Mutations in a 71-Residue Minibinder Against a Bacterial Thiamine-Phosphate Synthase

The target is a secondary thiamine-phosphate synthase enzyme from bacteria.

Target sequence: MKVFTTAIRIKSSAKTAEVNITNQVEAVILESNVYEGMALVFTGHTTASIHLSNADRDLEEDFHNLLKEIVPNKPDFRHNKGDYGRNADAHLKSVLVGNSVTVPVTKGRLALGQWQAIYFSEFDGPRSRLISIKVFGAAEPGTNP

Starting binder sequence: KYTVDEYREMIREFIRENYSPKDEIKISKSAREEDGLYFLAARVGDISFFFIFNADGEIVDYSAFEQLRSQ

Co-folded model of the target and the binder:
């Protein structure tokens, strides 16, 4: 059993953004030489999130609008009173959406459904963000890294 | 369609021509094949690449992104 650990950097250009990172995670899996196992994709940023979704720009906008409706920017959130930035809404969106996904690796690939992609969501940009990736598993039988 | 070594050489040529790298070009030793497409990864320093080829050896798409070196 091997564990491959790395991080990728995503630079957001606006306060909010949806970034499809599926290809970046696939590249990490190829580098890891893991054939059967799983990939953990995690962000330690409390104003960003990781989730699975259909790769569709209209759905990205619907997701943004839904989050804005559920967590409007309220100046009087208690967190805003003790923070130099008024970003409680970004923190709450991160709590609601979550900070990681775990996807099976089968035959050296992400075992995603036909319509699934891995998304990183920015809620408090523009910022440089780190996404931690751990790939766990076994190499292809008969190969030697 | 091409061998893995041939795709790897196409990647080396592409990166040399478009990025003029000073660091060693490291390329995955295997390719993933799916639906007539071929996927390989490469790395030059802190820059990682994901390449998608068709059977004719054309780059259908690629991504370049920042990946931190192990400290």
């Amino acid at each position: 059993m091997k564990v491959f650990t790395t991080a990728i950097r995503i630079k957001s250009s606006a306060k909010t953004a949806e970034v499809n990172i599926t290809n970046q995670v696939e590249a990490v899996i190829l580098e890891s030489n893991v054939y059967e196992g799983m990939a953990l994709v995690f962000t330690g940023h409390t104003t960003a999130s990781i989730h699975l979704s259909n790769a569709d720009r209209d759905l990205e906008e619907d997701f943004h609008n839904l989050l804005k409706e559920i967590v409007p920017n309220k100046p009087d959130f208690r967190h805003n009173k003790g923070d130099y930035g008024r970003n409680a809404d970004a923190h709450l969106k991160s709590v609601l959406v979550g900070n990681s996904v775990t996807v099976p690796v089968t035959k050296g690939r992400l075992a995603l459904g036909q319509w699934q992609a891995i998304y990183f969501s920015e809620f408090d940009g523009p910022r440089s963000r780190l996404i931690s990736i751990k790939v766990f598993g076994a190499a292809e039988p008969g190969t030697n890294p | 369609k091409y061998t893995v070594d041939e795709y790897r050489e196409m990647i080396r040529e592409f990166i040399r021509e478009n990025y003029s790298p000073k660091d060693e070009i490291k390329i995955s030793k295997s390719a993933r094949e799916e639906d007539g497409l071929y996927f390989l990864a490469a790395r030059v320093g802190d820059i990682s690449f994901f390449f998608i080829f068709n059977a004719d050896g054309e780059i259908v798409d690629y991504s370049a992104f920042e990946q931190l070196r192990s400290q």

The structures here are computed models, and every effect on binding comes from a calculated estimate of the interface, not from an experiment.

1. The first mutant carried F65S/Q67F, and it was predicted to bind far worse than the baseline, which was still the starting design. Both residues sit on the binder's fourth strand. F65 had packed against the target's I8, Q24 and A27, while Q67 had hydrogen-bonded to the target's T6 and E31 and packed on T6 and I8. The model found no reliable way to dock the mutant, so there were no new contacts to compare. Serine is probably too small and polar to replace an aromatic ring on this surface, but Q67F may have contributed too.

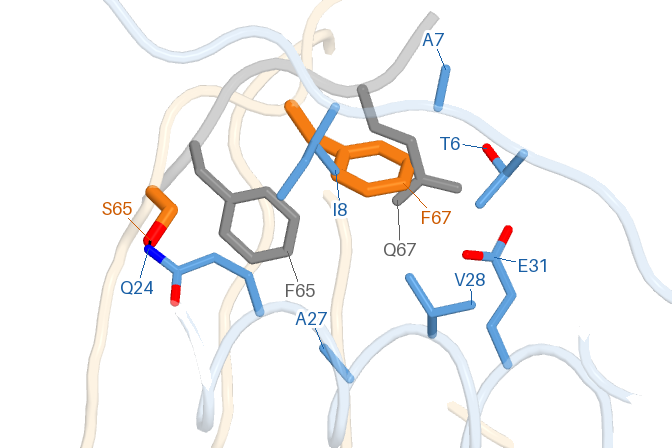
Close-up of Q67F and F65S near the target's T6, I8, Q24, A27 and E31, with old side chains in gray, new ones in orange and target residues in blue. Dashes in these pictures mark polar contacts in a single prediction; the text counts only contacts that most of the models share.

2. K1S/R32N came next, and on this prediction the pair made binding stronger, so it became the baseline. K1, at the start of the chain, had no steady contact with the target before or after. On the first strand, R32 had packed on the target's L30 and R109. N32 still packed on R109, and its side chain gained a hydrogen bond to the backbone of the target's G108. S28 also came to pack on L30. A likely reason for the gain is that a neutral side chain replaced a positive one beside the positively charged R109, although K1S was not tested separately.

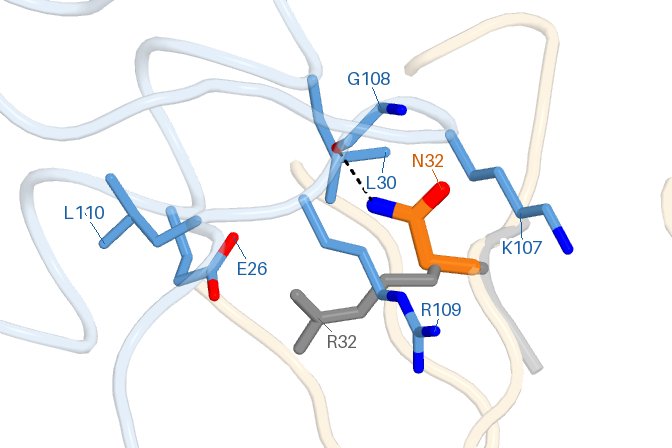
Close-up of R32N beside the target's L30, G108 and R109.

3. F50Q/E66M probably impairs binding in the model, and the predicted loss was large, so the baseline stayed. F50, on the third strand, had packed on the target's N23, E26, A27 and L30. E66, on the fourth, had paired with the target's R9 through a backbone hydrogen bond, a salt bridge and packing. The mutant's placement on the target was too uncertain to read contacts from. Each mutation removes something plausible: an aromatic ring at 50 and a negative charge at 66. The test cannot say which mattered more.

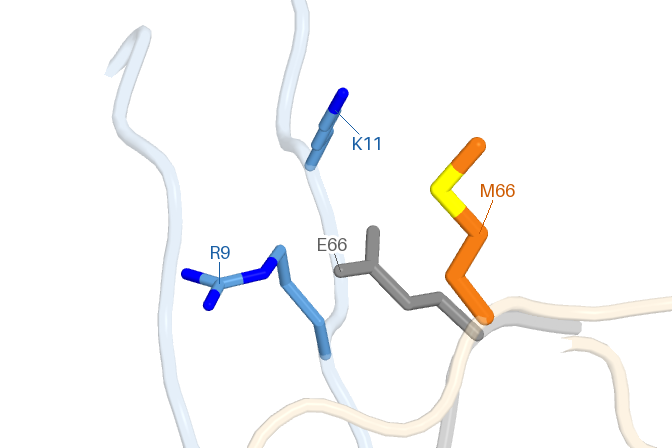
Close-up of E66M near the target's R9 and K11, with the mutant laid onto the earlier design's pose.

4. With K29E/Q67N, the binder was expected to bind the target less strongly than the baseline, and the mutant was dropped. K29, in a loop, had only grazed the target's P145, and E29 lost even that. N67 kept the hydrogen bonds to the target's T6 and E31 and the packing on I8, but no longer packed on T6. Nearby, L68 lost its backbone hydrogen bond to T6 and its packing on L130, while R69 gained packing on F4. These mixed changes do not clearly explain the loss.

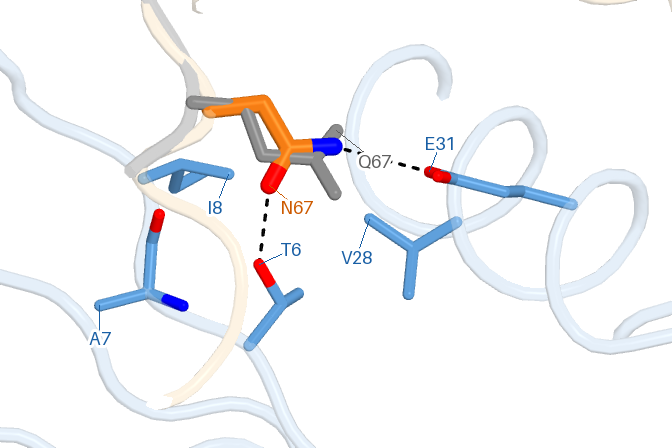
Close-up of Q67N near the target's T6, I8 and E31.

5. A quick look at E33T/E66M suggested that it hurts binding, with a large predicted drop, so the baseline held. E33, on the first strand, had made no steady contact, whereas T33 packed on the target's R109. M66 kept the backbone hydrogen bond to R9 but lost the salt bridge and the packing. Elsewhere, N32 lost its contacts with G108 and R109, and E34 lost its salt bridge with R109. Methionine carries no charge to pair with R9, which probably contributed, but the other losses and E33T are mixed in with it.

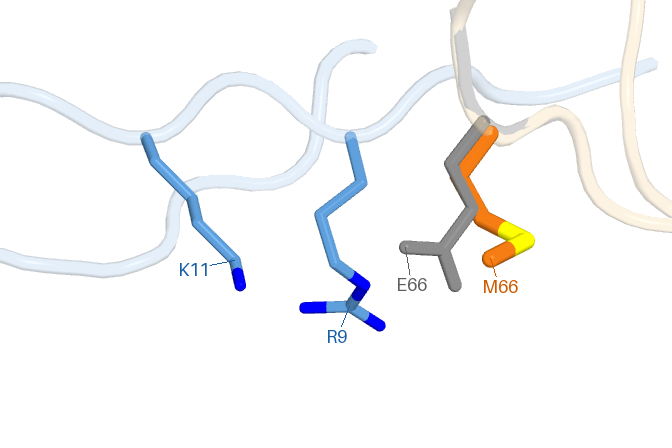
Close-up of E66M near the target's R9 and K11.

6. N32Q/L68W was next, and its modelled consequence for complex formation was a large loss, so it was not kept. Q32 packed on the target's L30, G108 and R109, but the hydrogen bond to the backbone of G108 was gone. W68 retained all of leucine's contacts: backbone hydrogen bonds to T6 and A7, and packing on A7 and L130. Q67 stopped packing on T6. The longer glutamine may fit this spot less well than asparagine, though the bulky tryptophan could equally be to blame.

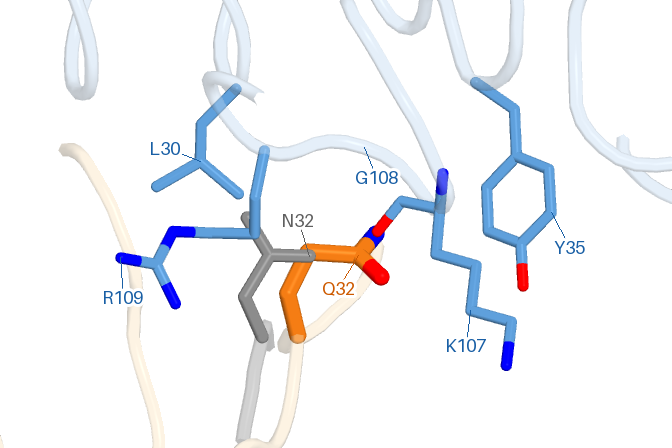
Close-up of N32Q near the target's L30, G108 and R109.

7. Carrying E34L/L40M, the binder was predicted to bind worse than the baseline, which remained in place. E34, on the first strand, had packed on the target's R109 and formed a salt bridge with it. L34 kept the packing but could not keep the bridge. On the second strand, residue 40 grazed L30 both before and after. Losing a negative charge opposite an arginine is the likeliest reason, although L40M was changed at the same time.

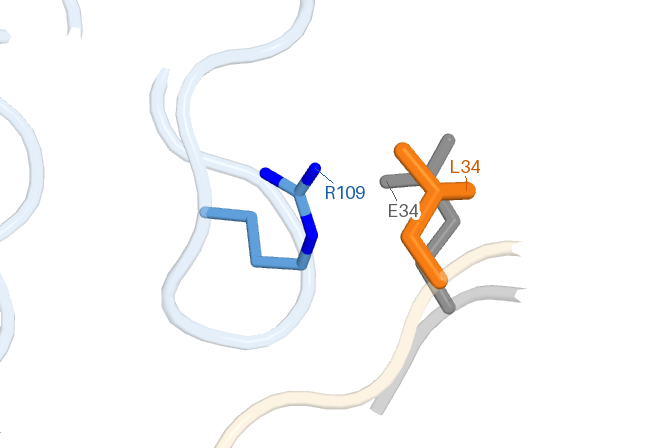
Close-up of E34L beside the target's R109.

8. F50Y was tested alone, and it was predicted to improve binding, so this mutant became the baseline. Y50, on the third strand, packed on the same four target residues as F50 had: N23, E26, A27 and L30. Tyrosine keeps the aromatic ring and adds a hydroxyl group, which may suit a surface that mixes polar and greasy residues. The listed contacts did not change, however, so they do not explain the predicted gain.

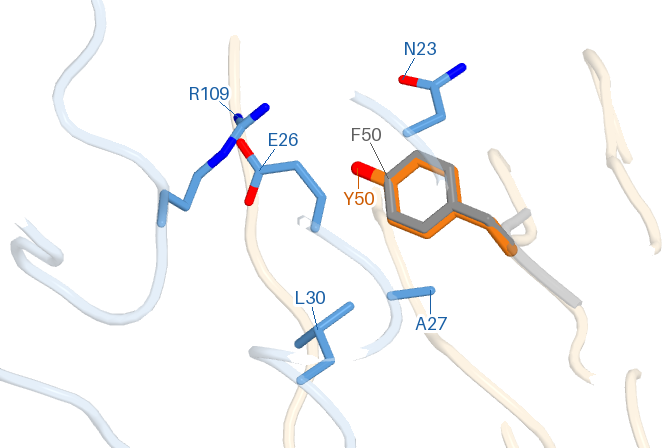
Close-up of F50Y near the target's N23, E26, A27 and L30.

9. If this binder is given R43K/Q67N, it is expected to bind the target much less strongly, and the baseline was left unchanged. On the second strand, K43 kept the salt bridge that R43 had made with the target's E31. N67 again kept its hydrogen bonds to T6 and E31 but lost the packing on T6. R69 gained a salt bridge with E31, while L68 stopped packing on A7 and L130. With the main polar contacts intact, the size of the predicted loss is not explained.

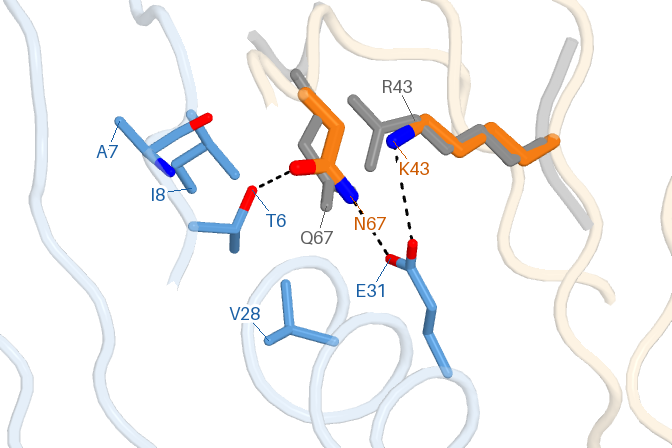
Close-up of Q67N and R43K near the target's T6, I8 and E31.

10. S30A/R69G followed, and on this prediction the two mutations made binding stronger, giving a new baseline. S30, in a loop, had brushed the target's L30 and N33, and A30 still brushed L30. R69, near the end of the chain, had no steady contact, while G69 lightly touched T5. L68 lost its packing on A7 and L130. Nothing in these contacts accounts for the gain, and the two mutations were not separated.

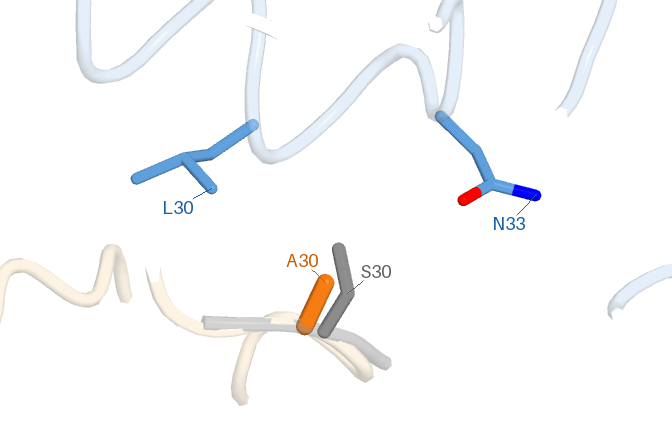
Close-up of S30A near the target's L30 and N33.

11. N32R/Q67V seemed to hurt binding in the model, so the baseline stayed. R32 packed on the target's L30, G108 and R109 but lost asparagine's hydrogen bond to the backbone of G108. V67 lost glutamine's hydrogen bonds to T6 and E31 and only skimmed T6, A7 and I8. L68 regained packing on L130. Returning a positive charge to the side of R109 may have been costly, but Q67V is a second possible cause.

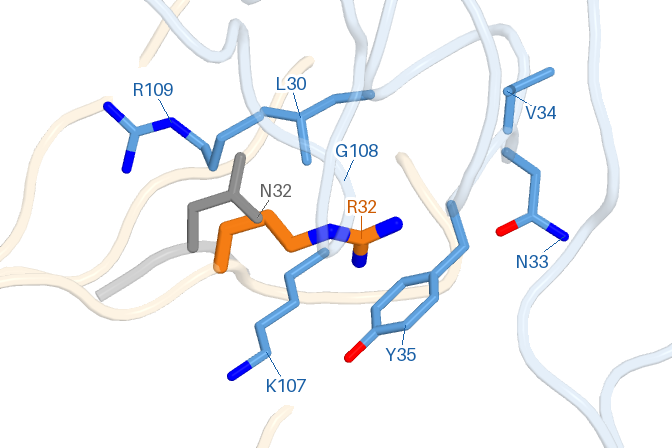
Close-up of N32R near the target's L30, G108 and R109.

12. N32R/S48L was also predicted to bind worse than the baseline, and it was set aside. This time R32 kept the hydrogen bond to the backbone of G108, packed on L30, G108 and R109, and added a salt bridge with the target's E26. L48, on the third strand, packed on A27 and V28, where S48 had made no steady contact. Meanwhile F39 moved onto N23, E26 and A27, Y50 lost E26 and A27, and F65 lost A27. The added bulk of leucine may have displaced the established aromatic packing, despite the new contacts.

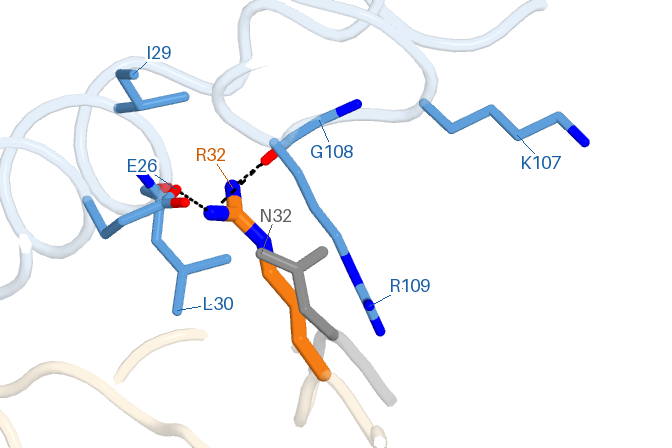
Close-up of N32R near the target's E26, L30, G108 and R109.

13. Q67V/L68V probably makes no difference to binding, by this estimate, and the baseline was kept. V67 gave up the hydrogen bonds to the target's T6 and E31 and made only light contact with T6, A7 and I8. V68 kept its backbone hydrogen bond with A7, lost the one to T6 and packed on L130. Valine's nonpolar side chain may have offset the lost polar contacts here.

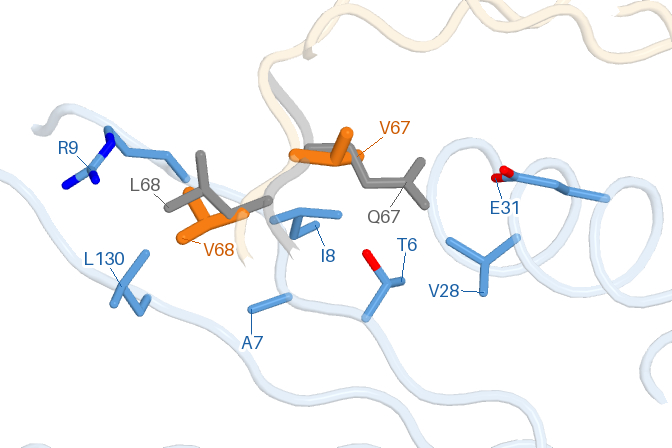
Close-up of Q67V and L68V near the target's T6, A7, I8, E31 and L130.

14. L68V on its own was expected to bind the target just as strongly as the baseline, which did not change. V68 kept both backbone hydrogen bonds, to the target's T6 and A7, and its side chain packed on A7. Leucine and valine are both nonpolar and differ modestly in size, so the swap is probably a mild one here.

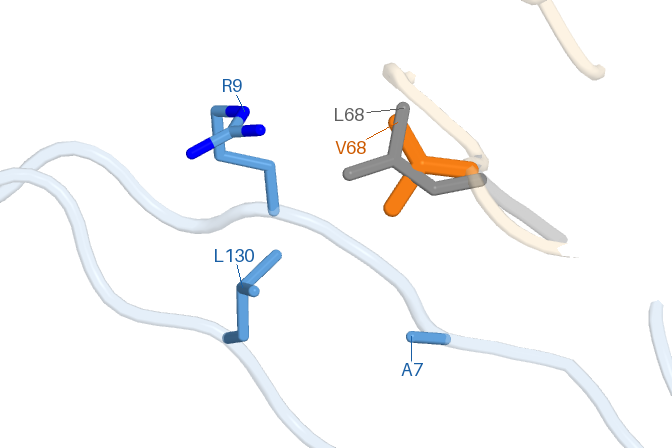
Close-up of L68V near the target's A7, R9 and L130.

15. V60K looked binding-neutral in the prediction, and it was not carried forward. Residue 60 lies on the fourth strand but made no steady contact with the target as valine or as lysine. Its distance from the target is the likely reason that even a new positive charge had little effect.

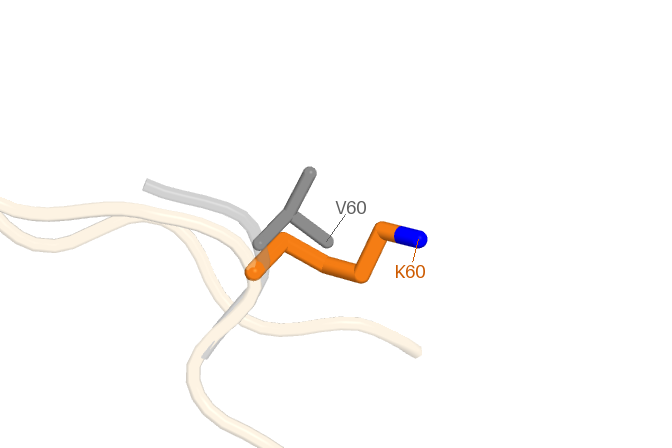
Close-up of V60K, with no target residue close enough to be drawn.

16. E34D/F65I was predicted to make binding much weaker, so the baseline survived. D34 only skimmed the target's R109 and lost the salt bridge, although it kept the negative charge. I65 still packed on Q24 but lost I8 and A27. Both new side chains are smaller than the ones they replaced, and the lost reach probably matters, but the share due to each is unknown.

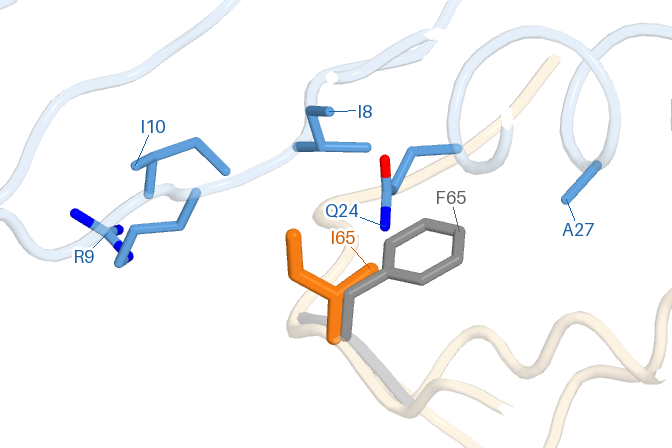
Close-up of F65I near the target's I8, Q24 and A27.

17. Carrying Y50F/F65W, the binder was predicted to bind about as well as the baseline, which was retained. F50 packed on the target's N23, E26 and A27 but no longer on L30. W65 kept all of phenylalanine's packing, on I8, Q24 and A27. Both positions stayed aromatic, which may be why little was lost, though one mutation could be masking the effect of the other.

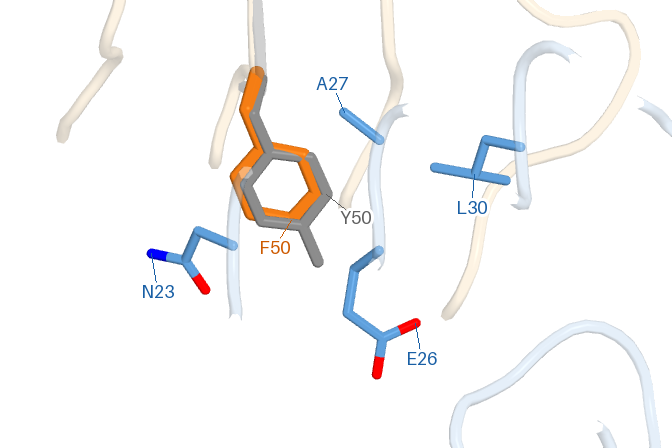
Close-up of Y50F near the target's N23, E26, A27 and L30.

18. E34V/E66D probably impairs binding, according to the model, and it was rejected. V34 still packed on the target's R109 but lost the salt bridge. D66 kept the backbone hydrogen bond with R9 but lost both the salt bridge and the packing. Aspartate has the right charge but is shorter than glutamate, so it may not reach R9 well. The two losses cannot be weighed separately.

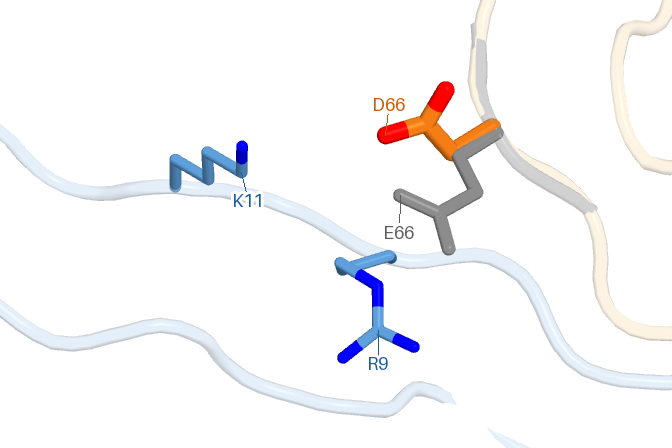
Close-up of E66D near the target's R9 and K11.

19. S28I, tested alone, had a large predicted cost to complex formation, and the baseline stood. S28, in a loop, had packed on the target's L30, whereas I28 packed on E31. K29 gained packing on L30 and a hydrogen bond to N33, and F39 gained packing on R109, but N32 lost its packing on R109 and Q67 its packing on T6. A bulky, greasy side chain beside a charged glutamate is probably a poor match.

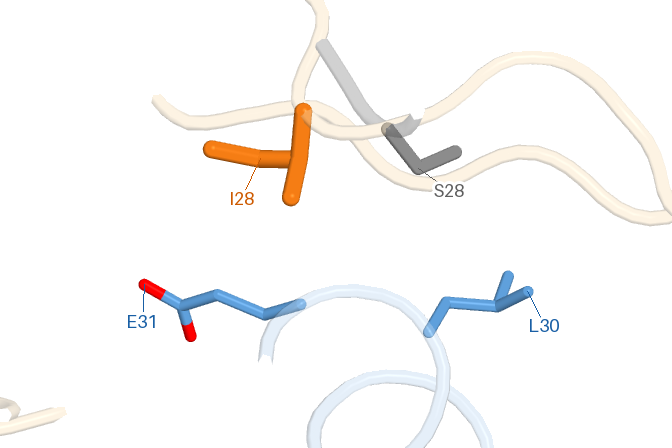
Close-up of S28I near the target's L30 and E31.

The best design overall was therefore the baseline set by S30A/R69G, which also carries K1S, R32N and F50Y. It is predicted to bind far better than the starting design.

Final binder sequence: SYTVDEYREMIREFIRENYSPKDEIKISKAANEEDGLYFLAARVGDISFYFIFNADGEIVDYSAFEQLGSQ

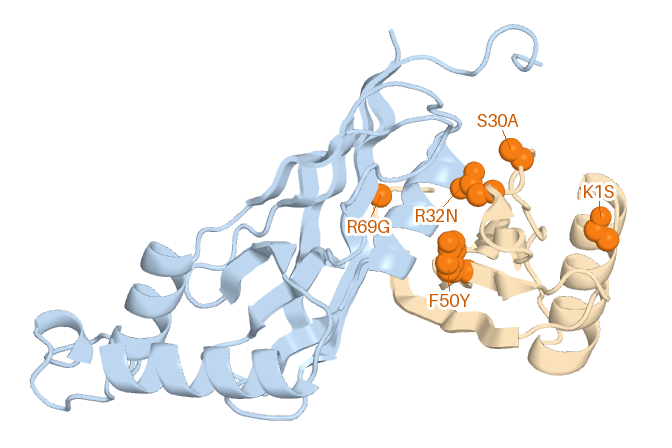
The whole final complex, with the target in pale blue, the binder in pale orange and the side chains that differ from the start as orange spheres.

The predictions favor a binder that matches both the greasy and the charged parts of this surface. Positions 50 and 65 call for aromatic side chains against the target's N23, E26, A27, L30, I8 and Q24. Tyrosine was favored over phenylalanine at 50 when tested alone, and tryptophan appeared tolerable at 65 alongside Y50F. The mutants with glutamine at 50, or with serine or isoleucine at 65, all fared badly, though always with a second mutation.

Glutamate is favored at 34, facing the target's R109, and at 66, facing R9. Every replacement tried there lost the salt bridge or left no dependable pose, and even aspartate did not preserve it. These replacements were also paired, so their individual costs remain uncertain. Position 32 favors a small, neutral, polar side chain such as asparagine. Arginine did worse there in two different pairs, even when it gained contacts, and glutamine did worse in one.

At 28, a small serine is clearly preferred to isoleucine in the model. Position 68 accepts leucine or valine, perhaps because much of its contact comes through the backbone. Position 67 is less settled: valine was neutral beside L68V but lost ground beside N32R, as did both pairs containing asparagine. R43 bridges the target's E31, but its only replacement, lysine, was tested together with Q67N. Position 60 lies away from the target and offers little to gain or lose. Overall, the predictions advise against trading away a well-placed charge or ring, and against counting new contacts as proof of better binding.